# Mutating a minibinder against a VRR-NUC domain-containing protein

Target sequence, a VRR-NUC domain-containing protein or one domain of it: MTYKTASDLTKMMLEYLDNLGYEVWRNNNLAVKGRSFIGKKGLPDIIGYHKNYGQFIACEIKAIGDRLSVSQMGFLTHLGMCGGTSIVCQQVSDGSINLTIFTDNGQSKISIWHEYEGEFREA

Starting sequence of the 67-residue minibinder: SRARVEEELREVAREFGLDPEEAVGLARAFAAGENLYGFLRRFLRNITPEAFDALAELIEDYLDEPQ

Folding the sequences together gives this model.
Amino acid sequence: MTYKTASDLTKMMLEYLDNLGYEVWRNNNLAVKGRSFIGKKGLPDIIGYHKNYGQFIACEIKAIGDRLSVSQMGFLTHLGMCGGTSIVCQQVSDGSINLTIFTDNGQSKISIWHEYEGEFREA
Amino acid sequence: SRARVEEELREVAREFGLDPEEAVGLARAFAAGENLYGFLRRFLRNITPEAFDALAELIEDYLDEPQ
Repeated sequence: MTYKTASDLTKMMLEYLDNLGYEVWRNNNLAVKGRSFIGKKGLPDIIGYHKNYGQFIACEIKAIGDRLSVSQMGFLTHLGMCGGTSIVCQQVSDGSINLTIFTDNGQSKISIWHEYEGEFREA
Repeated sequence: SRARVEEELREVAREFGLDPEEAVGLARAFAAGENLYGFLRRFLRNITPEAFDALAELIEDYLDEPQ
């Protein structure tokens, strides 16, 4: 497994979630350069919905050494409480990428990236 | 110091009618990283967005303080 930038992780997750049946895109603030705050605090890097059920999905991307802000955690937690799908994709080391998936029953699950298979599997 | 930020957390929690020790507990949960989702989920059920935003700023300060 190789080191990935935040951009690399985002691309990987867009492809992965698309393959799982989600319509997803980057939550892109680039067109609003120069503003101090646009929209809700803690909005995730990837948003979308499940193509069959319309369930909202949000995925935050964290490169090595980056961590969730309190506001990002609040958003993801609240979305999970509402029945949405909240995910954090974190590269934890040079050889390891984890998904933390928040559920509406107050639990989280960790899945580990398996490069050869191109998929996350529960740890 | 973290103790000073904890006292600020209590003061803000009281201003919003929240349990001061729950707010400090949330900050400690963020610092420890254990069972954070479960704790935060319970906390968010009874808090306005304005109150959470105020506490979030102080929790960031808490996390930035040396132990």

The target's site comprised a helical face (Val70, Met73, Gly74, Thr77, His78, Gly80, Met81), strand residues (Phe102, Thr103, Gly106, Gln107, Ser108) and loop residues (Arg67, Ser69, Asp104, Asn105). The binder's third helix lay across Met73, Thr77, Met81 and the strands, while its fourth helix and Phe30 of its second gathered around the target's Val70.

Every structure and outcome here was computed by structure prediction, and nothing was measured in a laboratory. Each design was made by mutating the incumbent, the best binder so far, and was compared with it.

## Design 1: p.Ala56Gln

Ala56, in the binder's fourth helix, rested its methyl group against the target's Val70. With glutamine there, the design ranked far worse than the starting incumbent. No reliable binding arrangement emerged, possibly because the space beside Val70 could not hold a longer side chain.

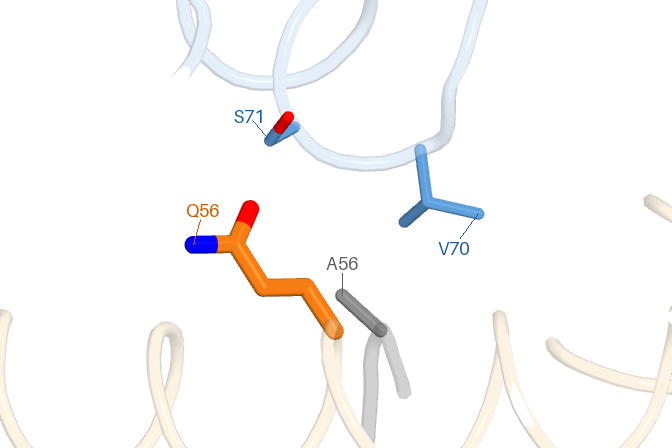
The p.Ala56Gln mutation beside target Val70 and Ser71, with the old side chain gray, the new one orange and target residues blue. Dashes in these pictures mark polar contacts in a single prediction; a bond that most other predictions lack is treated as absent in the text.

## Design 2: p.Ala56Gln, p.Glu60Lys and p.Leu63Lys

All three positions lay along the fourth helix. Ala56 touched the target's Val70, Glu60 met Ser69 and Val70 and hydrogen-bonded to the Val70 backbone, and Leu63 grazed Arg67 and Val70. The combination ranked far worse, and its placement was uncertain. Since p.Ala56Gln had already done comparable damage alone, the lysines could not be judged.

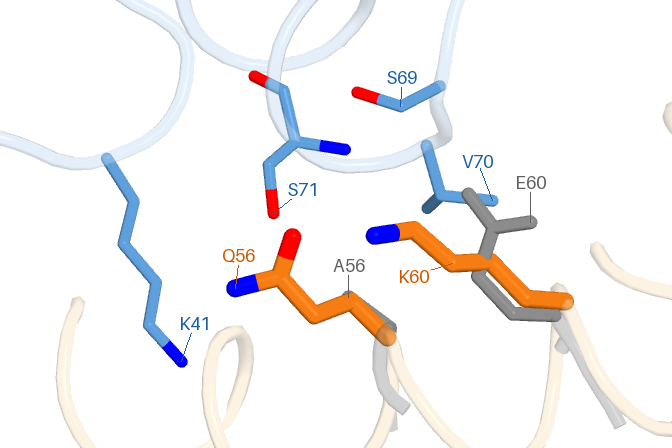
The p.Glu60Lys and p.Ala56Gln mutations, laid onto the earlier design's pose, with target Lys41, Ser69, Val70 and Ser71.

## Design 3: p.Leu63Phe

The binder's Leu63 had only a glancing contact with the target's Arg67 and Val70. Phenylalanine at this position ranked worse. The ring did settle against Arg67, and the binder's Phe30 and Arg41 newly reached the target's Arg67 and Gly106, respectively. These gains did not explain the decline, and they showed that added contacts need not improve a design.

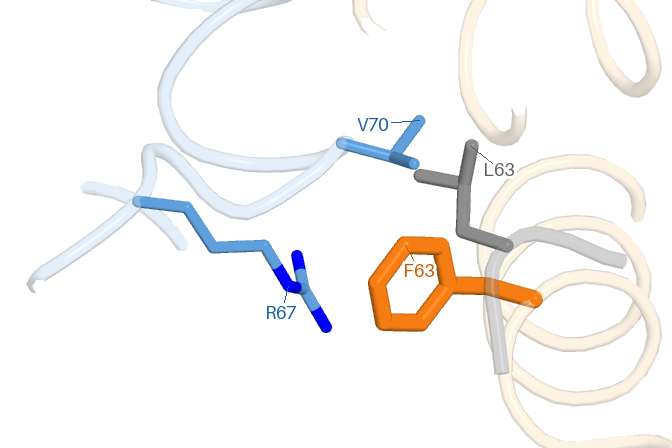
The p.Leu63Phe mutation with target Arg67 and Val70.

## Design 4: p.Glu60Ile

Glu60 of the binder lay against the target's Ser69 and Val70 and formed a hydrogen bond to the Val70 backbone. Its replacement by isoleucine ranked far worse, leaving no dependable model of the complex. A carboxylate can accept a hydrogen bond from an exposed backbone amide, whereas a hydrocarbon side chain cannot. Losing that polar anchor was the likely cost.

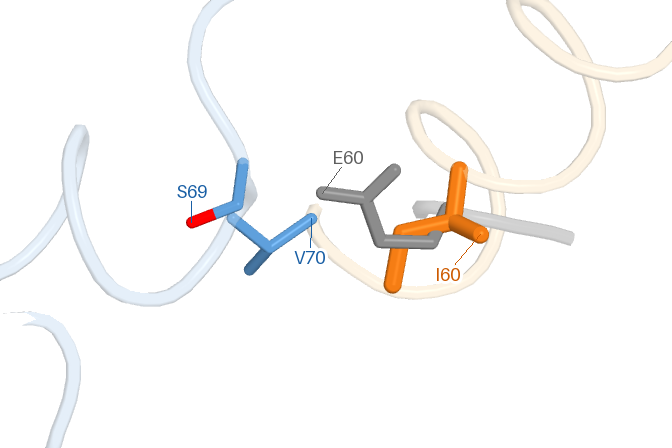
The p.Glu60Ile mutation with target Ser69 and Val70.

## Design 5: p.Tyr37His, p.Leu44Thr and p.Ala56Ile

In the third helix, Tyr37 contacted the target's Thr77, Phe102, Gly106 and Gln107 and hydrogen-bonded to the Thr103 backbone, while Leu44 covered Thr77, His78 and Met81. Ala56 faced the target's Val70. This design ranked far worse and could not be docked with confidence. Smaller residues at 37 and 44 may have left gaps, and isoleucine may have crowded Val70, but the effects were inseparable.

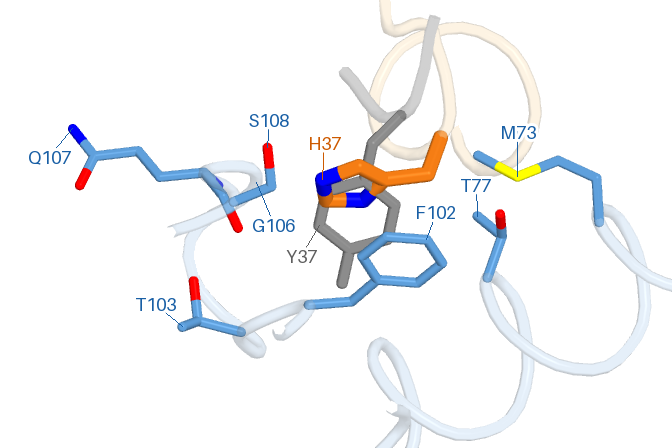
The p.Tyr37His mutation, laid onto the earlier design's pose, with target Met73, Thr77, Phe102, Thr103, Gly106, Gln107 and Ser108.

## Design 6: p.Arg41Phe

Arg41, in the binder's third helix, leaned on the target's Met81 and hydrogen-bonded to the Asp104 backbone. The phenylalanine design ranked better and became the incumbent.

Phe41 gave up the hydrogen bond but kept Met81 and spread against the target's Asp104, Asn105 and Gly106. The binder's Tyr37 also gained contact with the target's Met73. A flat, rigid ring probably filled the space between methionine and loop better than a flexible, charged chain.

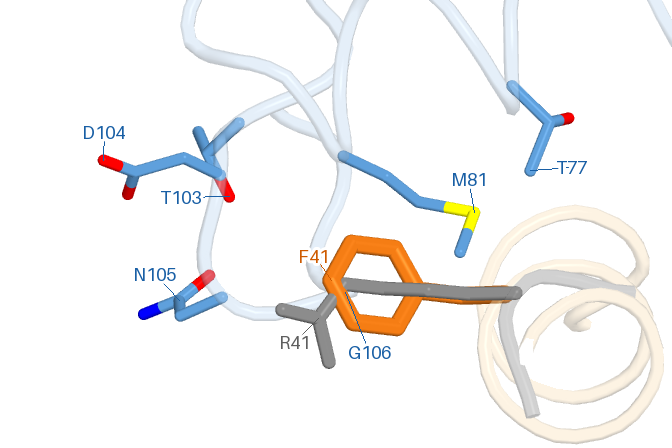
The p.Arg41Phe mutation with target Thr77, Met81, Thr103, Asp104, Asn105 and Gly106.

## Design 7: p.Ile59Thr

Ile59, in the fourth helix, was among the binder residues surrounding the target's Val70. Threonine ranked far worse than the incumbent. It still touched Val70, so the contacts alone did not account for the drop. A smaller side chain bearing a hydroxyl may have sealed this nonpolar patch poorly or supported the binder's own fold less well.

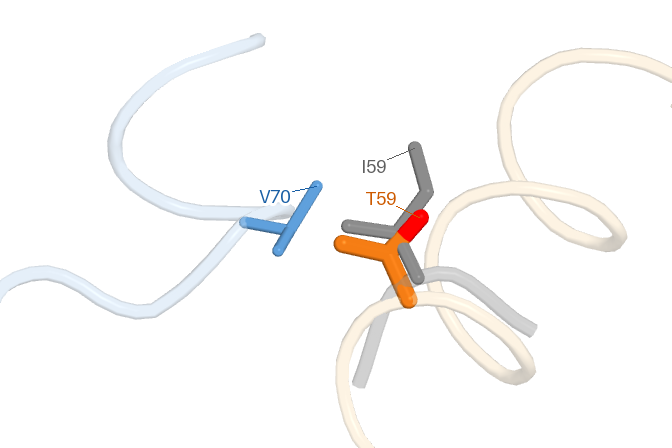
The p.Ile59Thr mutation with target Val70.

## Design 8: p.Phe41Val

The incumbent's Phe41 spanned the target's Met81 and the stretch from Asp104 to Gly106. With valine in its place, the design ranked worse. Val41 retained only Met81, and a regained contact between the binder's Glu60 and the target's Ser69 did not make up the difference. Hydrophobicity alone was apparently insufficient without the reach to meet the loop.

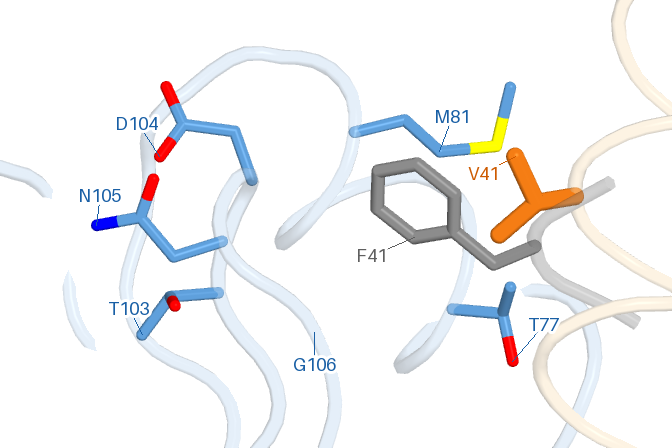
The p.Phe41Val mutation with target Thr77, Met81, Thr103, Asp104, Asn105 and Gly106.

## Design 9: p.Ala56Gly

This mutation removed the methyl group that the binder's Ala56 presented to the target's Val70. The result ranked worse. Gly56 scarcely reached Val70, although farther along the helix Leu63 moved against the target's Arg67 and Asp64 formed a salt bridge with it. Glycine probably left a small void and loosened the helix. Taken with the glutamine result, this suggested a space suited to alanine.

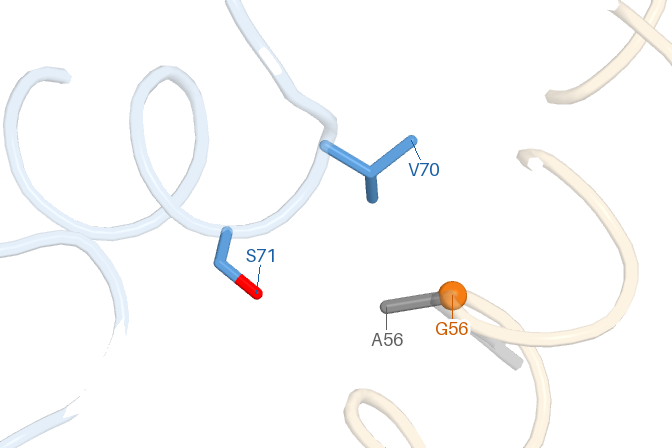
The p.Ala56Gly mutation with target Val70 and Ser71.

## Design 10: p.Phe41Tyr, p.Ile59Leu and p.Glu60Arg

Phe41 bridged the target's Met81 and the Asp104 loop, and Ile59 touched Val70. In this incumbent, Glu60 formed a salt bridge with the target's Arg67 besides contacting Val70 and bonding to its backbone. Together the mutations ranked far worse, and no trustworthy complex was predicted. Arginine at 60 would have set like charges together and forfeited the hydrogen-bond acceptor, a plausible cause, although the two conservative changes could also have contributed.

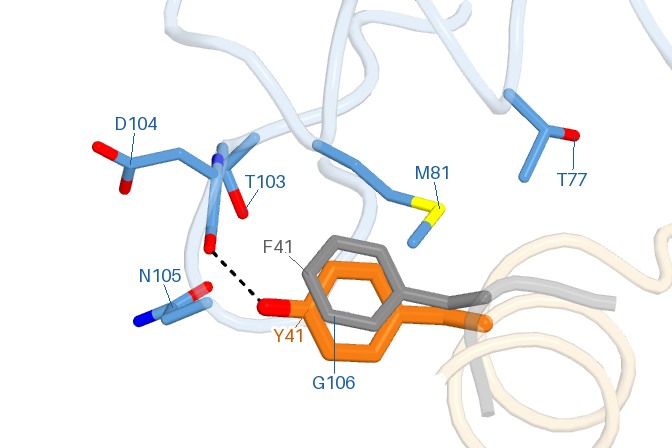
The p.Phe41Tyr mutation with target Thr77, Met81, Thr103, Asp104, Asn105 and Gly106.

## Design 11: p.Tyr37Asn

The binder's Tyr37 reached the target's Met73, Thr77, Phe102, Thr103, Gly106 and Gln107, and hydrogen-bonded to the Thr103 backbone. Asparagine ranked far worse. Only Gly106 and Gln107 remained within its reach and the hydrogen bond disappeared, while the binder's Leu44 picked up the target's Gly74. Tyrosine seemed to suit this junction of helix and strands because it combined a broad ring with a distant polar tip.

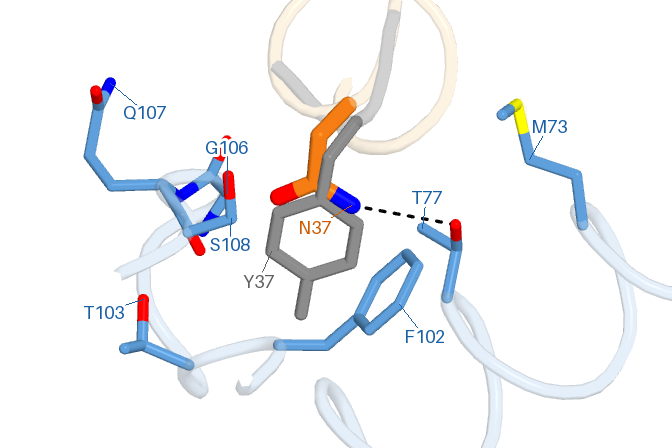
The p.Tyr37Asn mutation with target Met73, Thr77, Phe102, Thr103, Gly106, Gln107 and Ser108.

## Design 12: p.Tyr37His, p.Leu40Arg and p.Arg45Leu

Along the third helix, Tyr37 joined the target's helix to its strands, Leu40 lay over Met73 and Thr77, and Arg45 brushed Met81. The new design ranked far worse, with its position on the target unresolved. Histidine may have been too short to replace tyrosine, and arginine would have brought charge onto a largely nonpolar surface, but no mutation was tested alone.

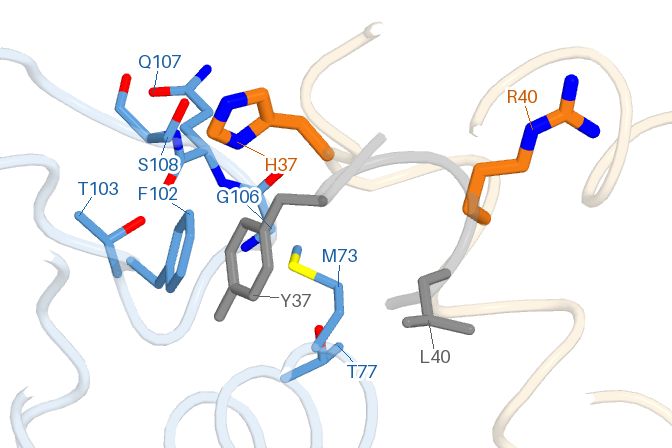
The p.Tyr37His and p.Leu40Arg mutations, laid onto the earlier design's pose, with target Met73, Thr77, Phe102, Thr103, Gly106, Gln107 and Ser108.

## Design 13: p.Leu36Gly, p.Leu40Pro and p.Asp64Gln

The binder's Leu36 and Leu40 both touched the target's Met73, Leu40 also met Thr77, and Asp64 lay at the fringe near Arg67. These mutations ranked far worse as a set and yielded no convincing complex. Glycine and proline would have stripped cover from Met73, and both tend to destabilize helices, so the third helix itself may have suffered.

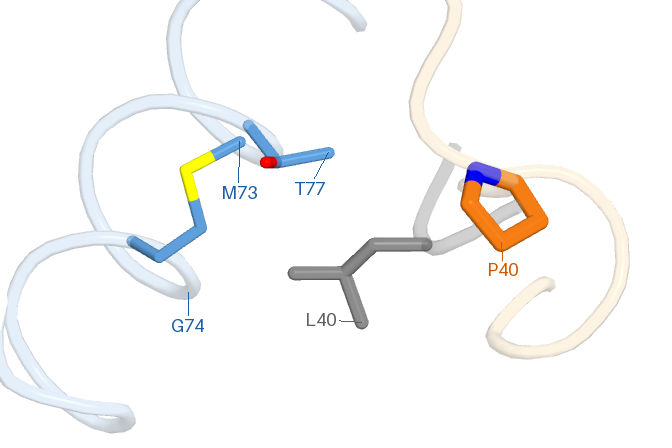
The p.Leu40Pro mutation, laid onto the earlier design's pose, with target Met73, Gly74 and Thr77.

## Design 14: p.Tyr37Arg, p.Arg45Met and p.Leu63Met

Tyr37 lay between the target's helix and strands, bonded to the Thr103 backbone. Arg45 only skimmed the target's Met81, as Leu63 did Arg67 and Val70. Against the incumbent, this design ranked far worse, and its binding mode was undetermined. Loss of the tyrosine was the likeliest cause, given the asparagine result, though the methionines were not cleared.

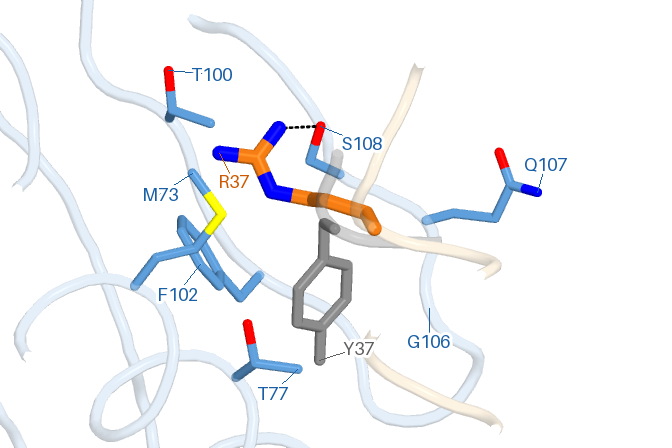
The p.Tyr37Arg mutation with target Met73, Thr77, Thr100, Phe102, Gly106, Gln107 and Ser108.

## Design 15: p.Gly38Ser, p.Pro49Asp and p.Pro66Asp

Gly38, in the third helix, lightly touched the target's Gly106. Neither Pro49 in the fourth helix nor Pro66 in the terminal loop had a consistent target contact. The design ranked better and took over as the incumbent, with all three mutations carried forward.

Ser38 remained marginal to Gly106, Asp49 just reached the target's His78, and Asp66 still had no steady partner. These contacts explained little. A steadier helix or more favorable overall charge might have helped, but no single mutation could be credited.

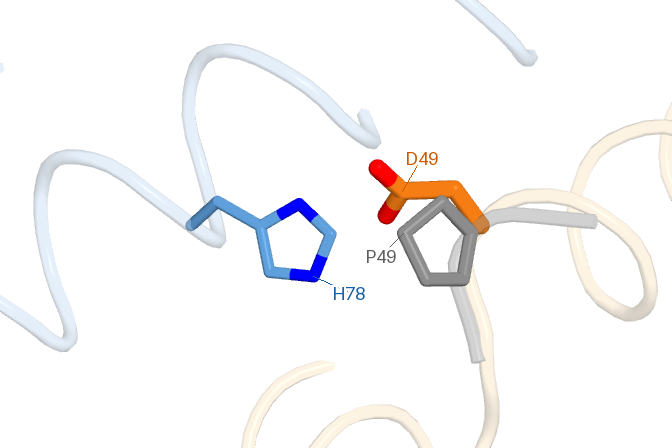
The p.Pro49Asp mutation with target His78.

## Design 16: p.Tyr37Phe, p.Leu40Gln and p.Leu44Phe

In the new incumbent, Tyr37 kept its contacts and hydrogen bond and also reached the target's Ser108. Leu40 covered the target's Met73 and Thr77, and Leu44 covered Thr77, His78 and Met81. Changing all three ranked far worse, and the predicted docking was unreliable. The missing hydroxyl at 37, added polarity at 40 and extra bulk at 44 were each possible causes.

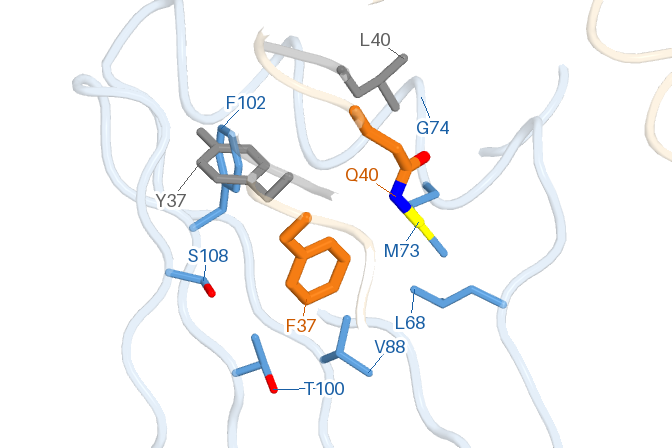
The p.Tyr37Phe and p.Leu40Gln mutations with target Leu68, Met73, Gly74, Val88, Thr100, Phe102 and Ser108.

## Design 17: p.Phe30Trp, p.Tyr37Phe and p.Ser38Glu

The binder's Phe30 sat against the target's Val70 and Met73, Tyr37 bonded to the Thr103 backbone, and Ser38 grazed Gly106. This combination ranked far worse, without a well-defined complex. Like the previous design, it lacked the tyrosine hydroxyl, which hinted that the hydrogen bond mattered. Crowding by tryptophan or glutamate remained an alternative explanation.

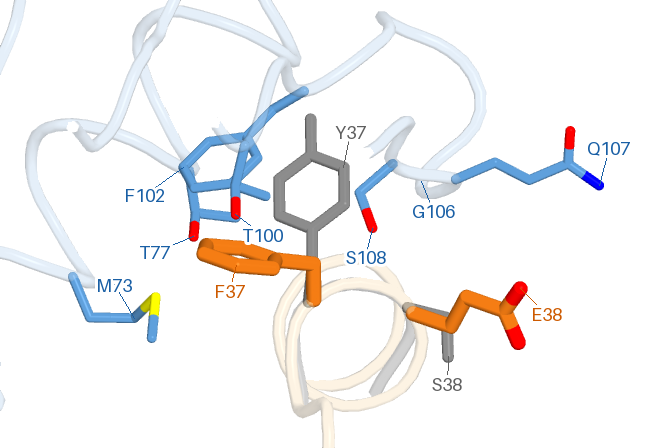
The p.Tyr37Phe and p.Ser38Glu mutations with target Met73, Thr77, Thr100, Phe102, Gly106, Gln107 and Ser108.

## Design 18: p.Tyr37Arg, p.Leu40Tyr and p.Ala56Leu

Tyr37 spanned the target's helix and strands, Leu40 rested on Met73 and Thr77, and Ala56 abutted Val70. The design ranked far worse and found no credible placement. It removed the tyrosine at 37 while enlarging two closely fitted side chains, and any of these changes might have disrupted the interface.

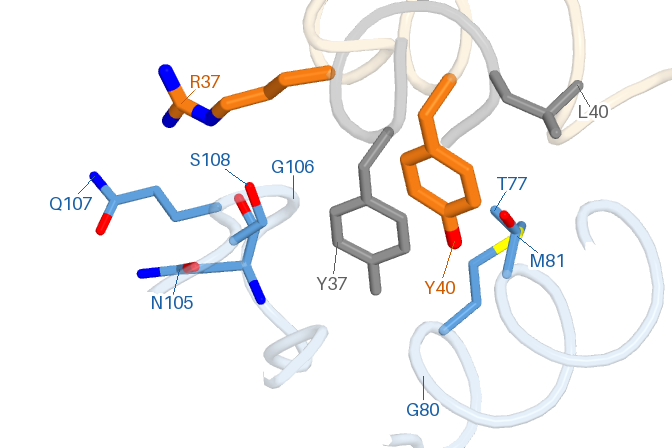
The p.Tyr37Arg and p.Leu40Tyr mutations, laid onto the earlier design's pose, with target Thr77, Gly80, Met81, Asn105, Gly106, Gln107 and Ser108.

## The final design

Design 15 was the best overall, carrying p.Gly38Ser, p.Arg41Phe, p.Pro49Asp and p.Pro66Asp. It ranked far better than the starting binder, and its interface was predicted with confidence.

Final sequence: SRARVEEELREVAREFGLDPEEAVGLARAFAAGENLYSFLFRFLRNITDEAFDALAELIEDYLDEDQ

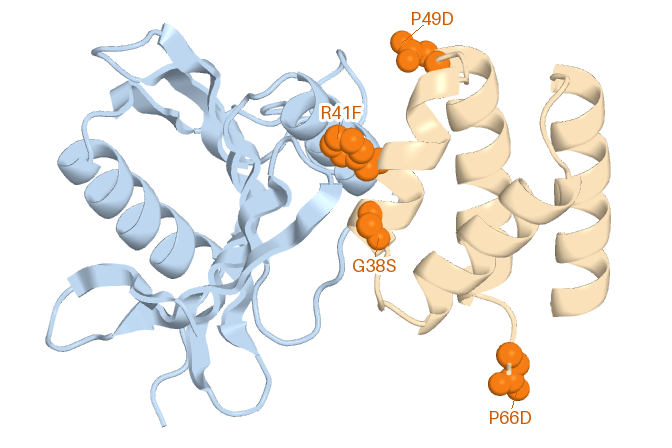
The whole final complex, with the target pale blue, the binder pale orange and side chains that differ from the start as orange spheres.

## What this target wants from a binder

The predictions favored two aromatic residues on the binder's third helix. Tyrosine at 37 linked the target's helix to its strands and hydrogen-bonded to the Thr103 backbone. Phenylalanine at 41 joined the target's Met81 to the Asp104 loop, outranking both arginine and valine. Leucines at 36, 40 and 44 covered the target's helical face from Met73 to Met81, although they were mutated only in combinations.

Around the target's Val70, the predictions favored a close nonpolar fit from alanine at 56 and isoleucine at 59, accompanied by Phe30 and Phe52, whose individual importance was untested. Glutamate at 60 supplied the polar complement, bonding to the Val70 backbone and pairing with the target's Arg67, beside which leucine at 63 outranked phenylalanine.

The changes to avoid, by these predictions, were replacing Tyr37 or Glu60, enlarging or removing the side chain at 56, and putting a small polar residue at 59. The peripheral positions 38, 49 and 66 favored serine, aspartate and aspartate as a group, for reasons the modelled contacts left open.